# Side-chain changes in an antibody Fv modelled against a GrpB family protein

The starting design was an antibody Fv that sat against helices and adjoining loops of a GrpB family protein from Bacilli. All structures and binding effects described here were predicted by computation, and none was measured experimentally.

Target sequence: MRYLELINYQDSWPTEFDKTAKEIKVIFGDTASRIHHIGSTSIPGMMAKPTIDVLIEVQDISYVDALNTKMEVAGYIPRGENGIEGRRFFIKEEQQKRTHHVHVFQSGSDEINKHLAFRDYLIAFPNEAARYKQFKKDYIKGSSQDVAVYQQSKHNLVSELTENALKWRKSNE

Starting design: VH: QVQLVQSGAEVRKPGASVKVSCKASGDTKKSLFLSWVRQAPGQGLEWMGSIFTALNAAAYAQKFQGRVTITADESTSTAYMELSSLRSEDTAIYYCARLRSRTLVFVSWGKGTLVTVSS VL: DIQMTQSPSTLSASIGDRVTITCRASEGIYDSLAWYQQKPGKAPKLLIYKGDTLHSGAPSRFSGSGSGTDFTLTISSLQPDDFATYYCQQLYTGSKTFGGGTKLEIK

The two are predicted to dock like this:
């Protein structure tokens, strides 16, 4: 059983992302068109696992597998698609703790829009973000810190927030 | 093209409330992402809050939290900003502006509503 | 809240001059910055977004640069229509803070 570690927002998370983004830019070069900070650590004030989620947009996803060796030298473990068609996924761990998730998508992928919409929506509407933060607080009080249980329990709320975010993102286009 | 038509100038006494409207015209079948921005005479721009009309989801600047209420009526494509407990410092032009959700930039603005707070 | 400091507060220049206006964020905001132009008695107009992207309809003599904390708006050759007040705005957090403005006056 892996224990869930949810901590309060850390002011260092944007700096940790910047460091990671520079490292990735060196490895990916012109293959990466954009590198984004996503997930809960990208939302000011949000409780999160101390795992930095990075989203890389690439022009052509077929070029990314050739970078696996360079990513490994930098301490990232390639995981291929890892359950999402068209993704390349990398993880980094230190002392048995997940420190980084790296998601690579081809430009134009709906997954890019989904991740960016979620982040931007919760930043734009603090009352919506507070619903998610309150869920995380309530879950910690329930004494279970199993990561698998946590992920299953949040599914409905995250799906609702993502649907709201995507609806909002389509407005005024 | 969506155009934003704001209600007319208002005069109020300190302690009162004011409610300014912003009606979207043109292609109004879409939900809107709107903000209110004010500008006191000779001063800069100050964001007050935003609303996404389809979800009635509102956000407020911390300075105005507790004094400002932003609402919308989708049937009339109209947003409202109500500011309570008015002070002389609230004398300003109040703009509504339409935002793009992807970039968060203010892409079209109403002409503004002058609110004067005087004793 | 993220503080946005514009400089200079007032700038005098002649038609044809190259003009540079700066904006500094108190914290890193990536490229989440917009520039607006406002003439007296008028609502602001968008010029630049994402730090360096020219809004459609904005004159090509306007350009933006910078990322992180330091941003610049440049007018390559000043025209009569460019005498106005310019505002930067951070869009990285929900507070959407504006800079204090730079008034560009004819010399």
């Amino acid at each position: 059983m892996r224990y869930l570690e949810l901590i309060n927002y850390q002011d260092s998370w944007p700096t940790e992302f910047d460091k990671t983004a520079k490292e990735i830019k060196v490895i990916f070069g012109d293959t990466a068109s954009r590198i984004h900070h996503i997930g809960s650590t990208s939302i000011p004030g949000m409780m999160a696992k101390p795992t930095i989620d990075v989203l890389i947009e690439v022009q052509d996803i077929s070029y990314v597998d050739a970078l696996n060796t360079k990513m490994e030298v930098a301490g990232y473990i390639p995981r291929g698609e890892n359950g999402i068609e068209g993704r390349r996924f990398f993880i980094k761990e230190e002392q048995q703790k997940r420190t980084h998730h790296v998601h690579v998508f081809q430009s134009g992928s709906d997954e890019i829009n989904k991740h960016l919409a979620f982040r931007d929506y919760l930043i734009a509407f603090p009352n919506e973000a507070a619903r998610y933060k309150q869920f995380k607080k309530d879950y910690i009080k329930g004494s279970s810190q199993d990561v698998a249980v946590y992920q299953q329990s949040k599914h409905n709320l995250v799906s609702e927030l993502t649907e709201n975010a995507l609806k909002w993102r389509k407005s005024n286009e | 093209q969506v155009q934003l038509v704001q209600s007319g100038a208002e005069v109020r006494k300190p302690g009162a409330s004011v409610k300014v409207s912003c009606k979207a015209s043109g292609d109004t079948k879409k939900s809107l992402f709107l903000s209110w921005v004010r500008q006191a005479p000779g001063q800069g721009l100050e964001w007050m809050g935003s609303i996404f009309t389809a979800l009635n989801a509102a956000a407020y600047a911390q300075k105005f939290q507790g004094r400002v209420t932003i609402t919308a009526d989708e049937s009339t494509s109209t947003a409202y900003m109500e500011l309570s407990s008015l002070r002389s410092e609230d004398t300003a032009i109040y703009y509504c502006a339409r935002l793009r959700s992807r970039t968060l930039v203010f892409v079209s603005w109403g002409k503004g509503t002058l609110v004067t707070v005087s004793s | 809240d993220i503080q946005m400091t514009q400089s200079p507060s007032t700038l005098s220049a002649s038609i044809g001059d190259r003009v540079t206006i700066t904006c500094r964020a108190s914290e890193g905001i990536y490229d989440s910055l917009a520039w607006y132009q406002q003439k007296p008695g008028k609502a602001p107009k968008l010029l630049i977004y994402k730090g360096d992207t020219l809004h459609s309809g904005a004159p090509s003599r306007f350009s933006g640069s910078g990322s992180g904390t330091d941003f610049t708006l440049t007018i390559s050759s000043l025209q009569p229509d460019d005498f106005a007040t310019y505002y930067c705005q951070q869009l990285y957090t929900g507070s959407k803070t504006f800079g204090g403005g730079t008034k560009l006056e004819i010399k």

Binder residues carry the prefix H: (heavy chain) or L: (light chain), and target residues carry none. Numbering is sequential along each chain and follows no antibody scheme.

The heavy chain supplied most of the interface. H:Phe33 in CDR-H1 and H:Phe52 in CDR-H2 lay against Phe125 and Trp168, while H:Leu55 met Tyr121 and Asn164. CDR-H3 engaged the target's C-terminal end, from Trp168 to Glu173, and L:Tyr30 rested on Phe17.

## H:Ser101 to Val and H:Arg102 to Asn

With H:Ser101 changed to Val and H:Arg102 to Asn, binding was predicted to weaken greatly relative to the start. In CDR-H3, the serine had hydrogen-bonded to Trp168, and the arginine had formed a salt bridge with Glu173. Valine lacks the hydroxyl and asparagine the charge, but no reliable pose emerged, and neither change could be blamed individually.

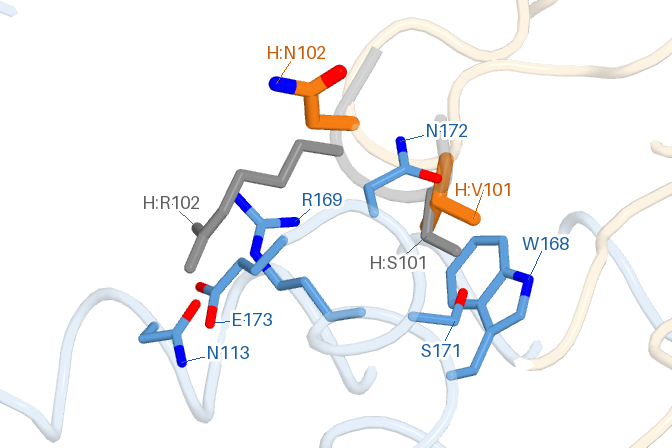
H:Ser101 to Val and H:Arg102 to Asn near Trp168, Arg169 and Glu173, with old side chains gray, new ones orange and target residues blue. Dashes in these pictures mark polar contacts in a single prediction; the description keeps to bonds found in a majority of the models.

## H:Phe33 to Leu

In the presence of H:Phe33 to Leu, modelled binding appeared sharply diminished, and the Fv could not be placed with confidence. Leucine is hydrophobic but lacks the flat ring that had lain against Phe125 and Trp168, so hydrophobicity alone seemed insufficient.

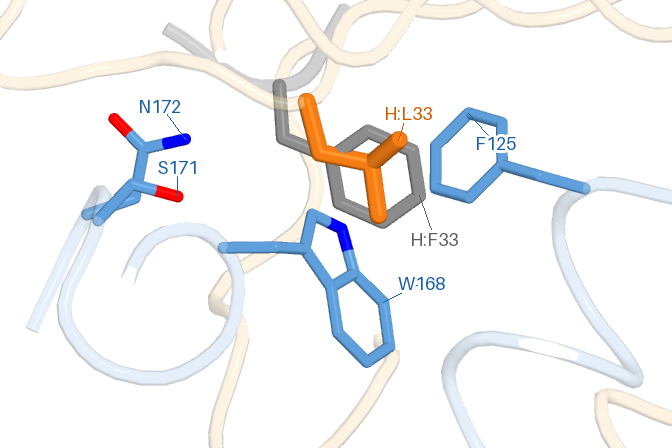
H:Phe33 to Leu, superimposed on the earlier pose beside Phe125 and Trp168.

## H:Leu32 to Ile and H:Ala57 to Tyr

The prediction for H:Leu32 to Ile with H:Ala57 to Tyr was a large loss. Either residue at H:32 only grazed Asn172. In CDR-H2, the tyrosine kept alanine's contact with Phe125 and also reached Tyr121 and Glu128. However, H:Phe52 left Lys167, H:Ala59 left Phe125, and the hydrogen bonds to Asn172 were rearranged. The larger ring may have displaced its neighbours, although its effect was not isolated.

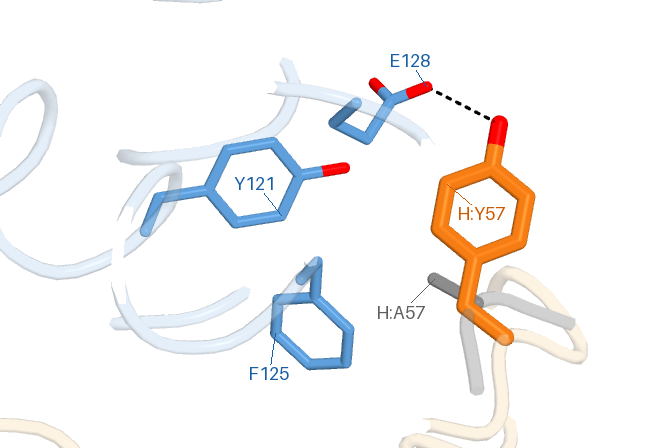
H:Ala57 to Tyr beside Tyr121, Phe125 and Glu128.

## H:Ser101 to Tyr and H:Arg102 to Lys

When H:Ser101 became Tyr and H:Arg102 became Lys, predicted affinity fell steeply. Lysine preserved the positive charge that had paired with Glu173, but tyrosine may have been too bulky for serine's place against Trp168. Without a dependable pose, this remained conjecture.

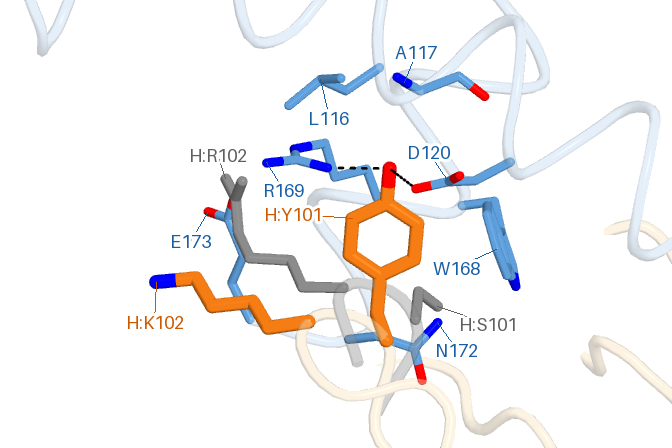
H:Ser101 to Tyr and H:Arg102 to Lys near Asp120, Trp168, Arg169 and Glu173.

## H:Phe33 to Ile

Carrying H:Phe33 to Ile, the binder was expected to attach far less firmly. No convincing complex was obtained. Like leucine, the branched isoleucine probably could not reproduce the broad contact of a ring with Phe125 and Trp168.

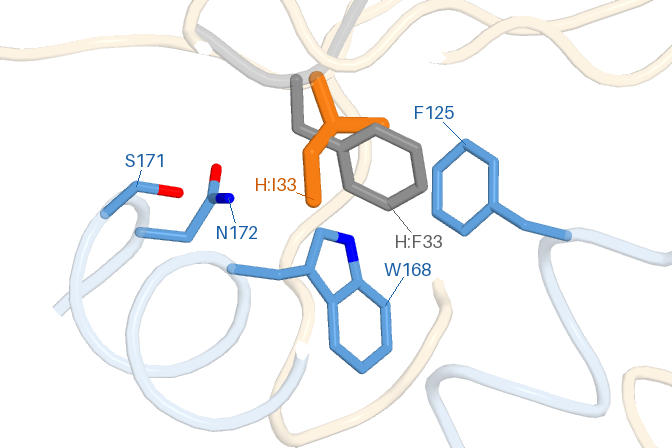
H:Phe33 to Ile beside Phe125 and Trp168.

## H:Phe33 to Asn

Once H:Phe33 to Asn was introduced, computed binding weakened severely, and the pose became uncertain. A small polar amide was presumably a poor partner for the aromatic surfaces of Phe125 and Trp168, even with polar Ser171 and Asn172 nearby.

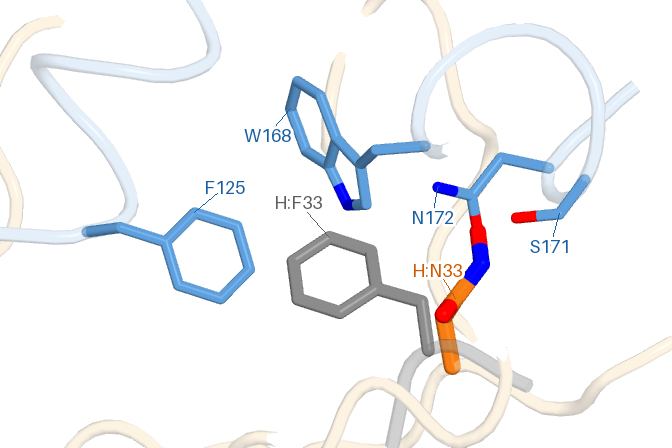
H:Phe33 to Asn among Phe125, Trp168, Ser171 and Asn172.

## H:Ser31 to Gln and H:Arg102 to Tyr

With H:Ser31 to Gln and H:Arg102 to Tyr present, predicted binding appeared much diminished. The CDR-H1 serine had only brushed Ser171 and Asn172, whereas the arginine had bonded to Asn113 and Glu173. Losing the arginine was a plausible cause, but the changes came together and gave no trustworthy pose.

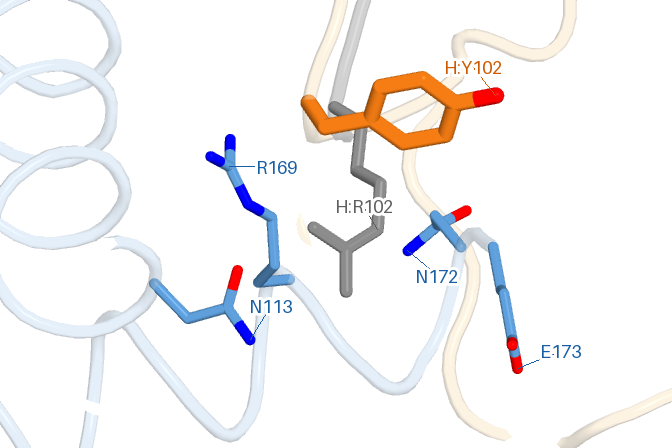
H:Arg102 to Tyr near Asn113, Arg169 and Glu173.

## H:Phe52 to Ile

The computed verdict on H:Phe52 to Ile was a large loss. The phenylalanine had spanned Phe125, Lys167, Trp168 and Ser171, a surface probably too wide for the shorter isoleucine. The variant's own contacts could not be established.

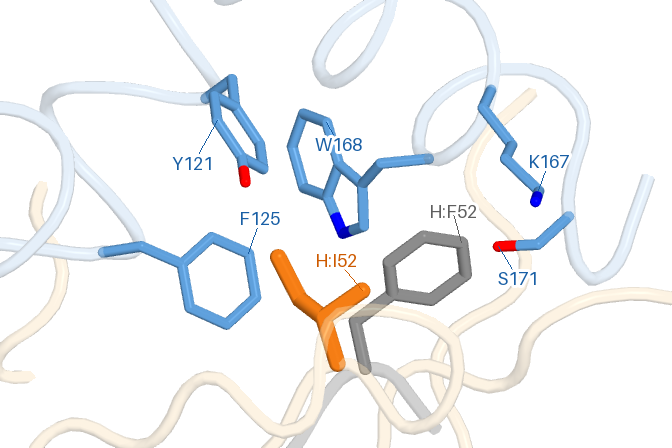
H:Phe52 to Ile, laid onto the earlier pose among Phe125, Lys167, Trp168 and Ser171.

## H:Phe33 to Met and H:Arg98 to Ser

When H:Phe33 became Met and H:Arg98 became Ser, modelled affinity dropped sharply, leaving no credible pose. The design gave up both the ring against Phe125 and Trp168 and the CDR-H3 arginine that had hydrogen-bonded to Asn172. The single changes at H:33 suggested that losing the ring could have been enough.

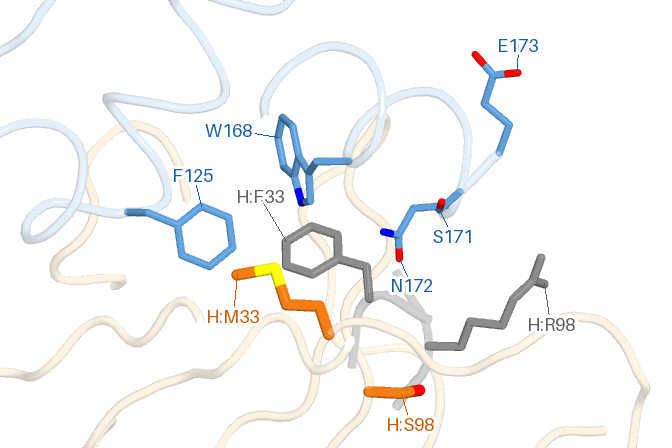
H:Phe33 to Met and H:Arg98 to Ser near Phe125, Trp168 and Asn172.

## H:Arg102 to His

Carrying H:Arg102 to His, the binder was predicted to attach less firmly, so the starting design remained the running best. Histidine still lay against Arg169 but lost the salt bridge to Glu173 and the hydrogen bond to Asn113, while H:Arg98 released Asn172. Arginine's reach and charge apparently outweighed any repulsion from the similarly charged Arg169.

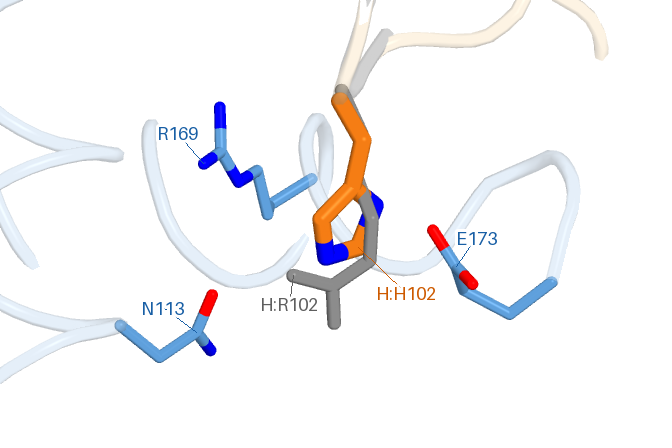
H:Arg102 to His beside Asn113, Arg169 and Glu173.

## L:Gly94 to Ala

With L:Gly94 to Ala introduced, predicted binding improved, and this design became the running best. The CDR-L3 glycine had scarcely reached Ile123, whereas alanine settled against Ala124 and Pro126, its methyl group probably filling a small nonpolar space. The H:Phe33 backbone also gained a hydrogen bond to Asn172. H:Arg98 lost its bond to that residue and H:Ala59 left Phe125, suggesting that neither contact was essential.

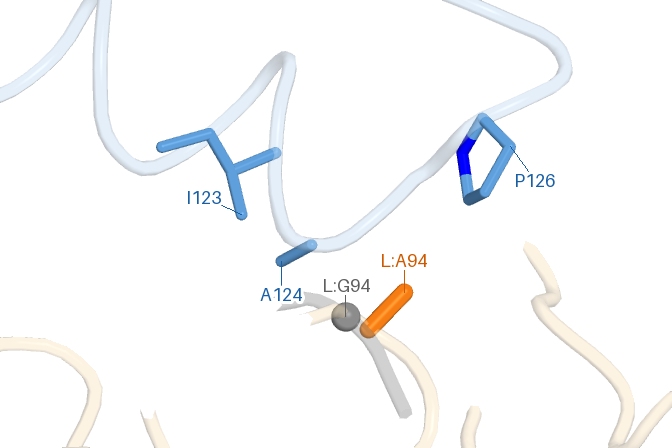
L:Gly94 to Ala beside Ile123, Ala124 and Pro126.

## H:Arg100 to Asn

In the presence of H:Arg100 to Asn, modelled binding appeared enhanced, and the change joined L:Ala94 in the running best. The long CDR-H3 arginine had only skimmed Asn172 and Glu173, whereas the shorter amide hydrogen-bonded to Asn172. H:Ser101 gained hydrogen bonds with Arg169, suggesting a better-seated loop. In exchange, H:Ser101 lost its bond to the Trp168 side chain, H:Phe33 its backbone bond to Asn172, and H:Phe52 its contact with Ser171.

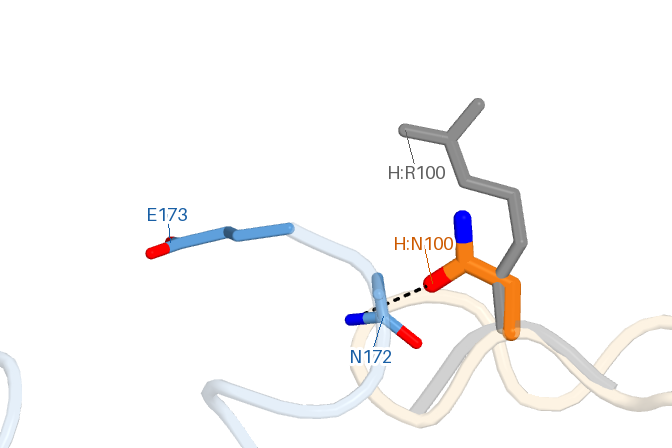
H:Arg100 to Asn beside Asn172 and Glu173.

## H:Phe52 to Trp and H:Ser101 to Leu

The prediction for H:Phe52 to Trp with H:Ser101 to Leu was a large loss against the running best, with no well-defined pose. Both original residues had touched Trp168, so larger replacements may have crowded it. Leucine also lacked the hydroxyl that had bonded to the backbone of Trp168 and Arg169. The two effects could not be separated.

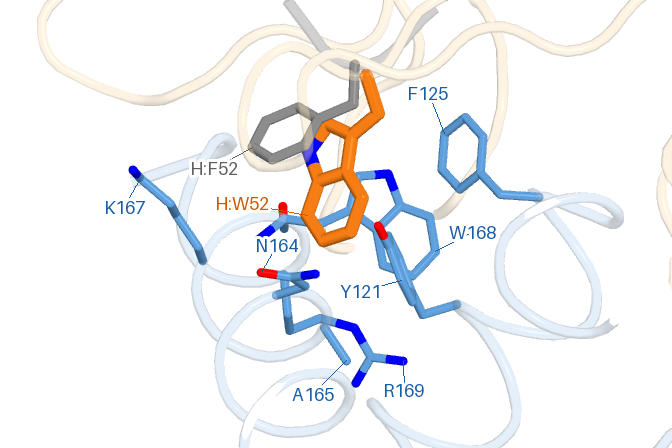
H:Phe52 to Trp, superimposed on the earlier pose near Phe125, Lys167 and Trp168.

## L:Ala94 to Arg

When L:Ala94 was changed to Arg, computed affinity fell. Arginine kept the contact with Pro126 but lost that with Ala124, probably because a long, charged side chain could not sit where the methyl group had.

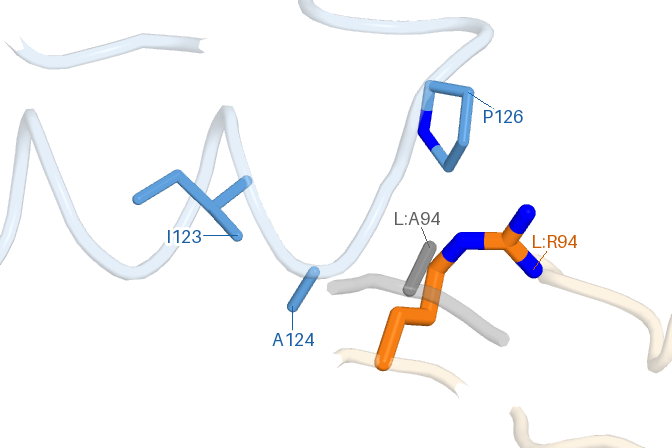
L:Ala94 to Arg near Ile123, Ala124 and Pro126.

## H:Leu99 to Gly

Carrying H:Leu99 to Gly, the binder was expected to attach far less firmly. This CDR-H3 position hardly met Asn172 before or after, so its direct contacts did not explain the result. Elsewhere, L:Ala94 left Ala124, L:Tyr30 gained contacts with Phe17 and His37, and L:Tyr92 bonded to Tyr9. Glycine may have loosened the loop and let the Fv shift.

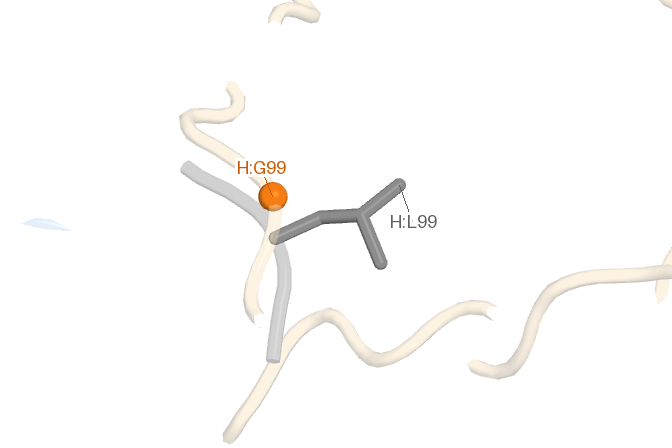
H:Leu99 to Gly, with no target residue near enough to be drawn.

## L:Ala94 to Glu

Once L:Ala94 to Glu was introduced, predicted binding weakened. Like arginine, glutamate retained Pro126 and lost Ala124. That opposite charges behaved alike pointed to size or polarity as the difficulty, more than the sign of the charge.

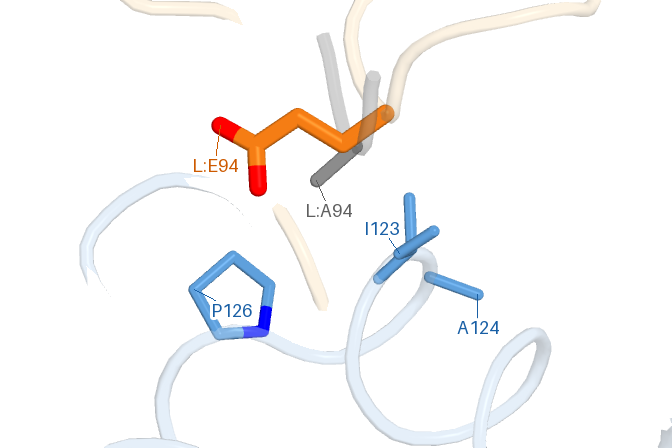
L:Ala94 to Glu near Ile123, Ala124 and Pro126.

## H:Ala54 to Gly and H:Ala58 to Thr

With H:Ala54 to Gly and H:Ala58 to Thr present, computed binding appeared enhanced, and both CDR-H2 changes entered the running best. Position H:54 remained in marginal contact with Lys167. H:Ala58 had only grazed Phe125 and Asn127, whereas threonine hydrogen-bonded to Asn127 through both side chain and backbone. The H:Asn56 backbone also bonded to Asn127, while H:Phe52 regained Ser171 and H:Leu55 regained Tyr121. The new polar network offered a likely explanation, although glycine's flexibility may have helped, and neither change was tested alone.

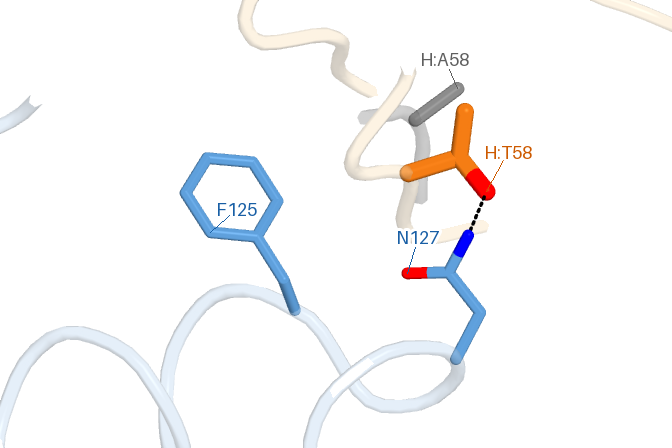
H:Ala58 to Thr beside Phe125 and Asn127.

## The design combining L:Ala94, H:Asn100, H:Gly54 and H:Thr58

The best design overall carried L:Gly94 to Ala, H:Arg100 to Asn, H:Ala54 to Gly and H:Ala58 to Thr, and was predicted, with a confidently modelled interface, to bind far better than the start.

Final design: VH: QVQLVQSGAEVRKPGASVKVSCKASGDTKKSLFLSWVRQAPGQGLEWMGSIFTGLNATAYAQKFQGRVTITADESTSTAYMELSSLRSEDTAIYYCARLNSRTLVFVSWGKGTLVTVSS VL: DIQMTQSPSTLSASIGDRVTITCRASEGIYDSLAWYQQKPGKAPKLLIYKGDTLHSGAPSRFSGSGSGTDFTLTISSLQPDDFATYYCQQLYTASKTFGGGTKLEIK

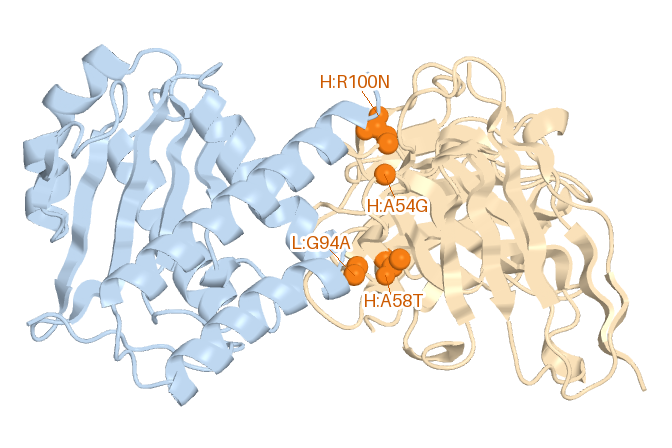
The final complex, with the target pale blue, the binder pale orange and side chains that differ from the start as orange spheres.

The predictions favored an aromatic core, with phenylalanine at H:33 and H:52 against Phe125 and Trp168. Beside it, they favored arginine at H:102 to reach Glu173, and a small hydroxyl-bearing residue at H:101 to bond with the target backbone, although H:Ser101 was never changed alone.

At the margins, the predictions favored compact residues: alanine at L:94 against Ala124 and Pro126, threonine at H:58 facing Asn127 together with glycine at H:54, and asparagine at H:100. The H:Asn100 bond to Asn172 was not evident in the final complex, so its benefit may have been partly indirect. The changes to avoid, by the same predictions, were nonaromatic replacements in the core, long charged side chains at L:94, glycine at H:99 and, less certainly, added bulk at H:57 or H:101.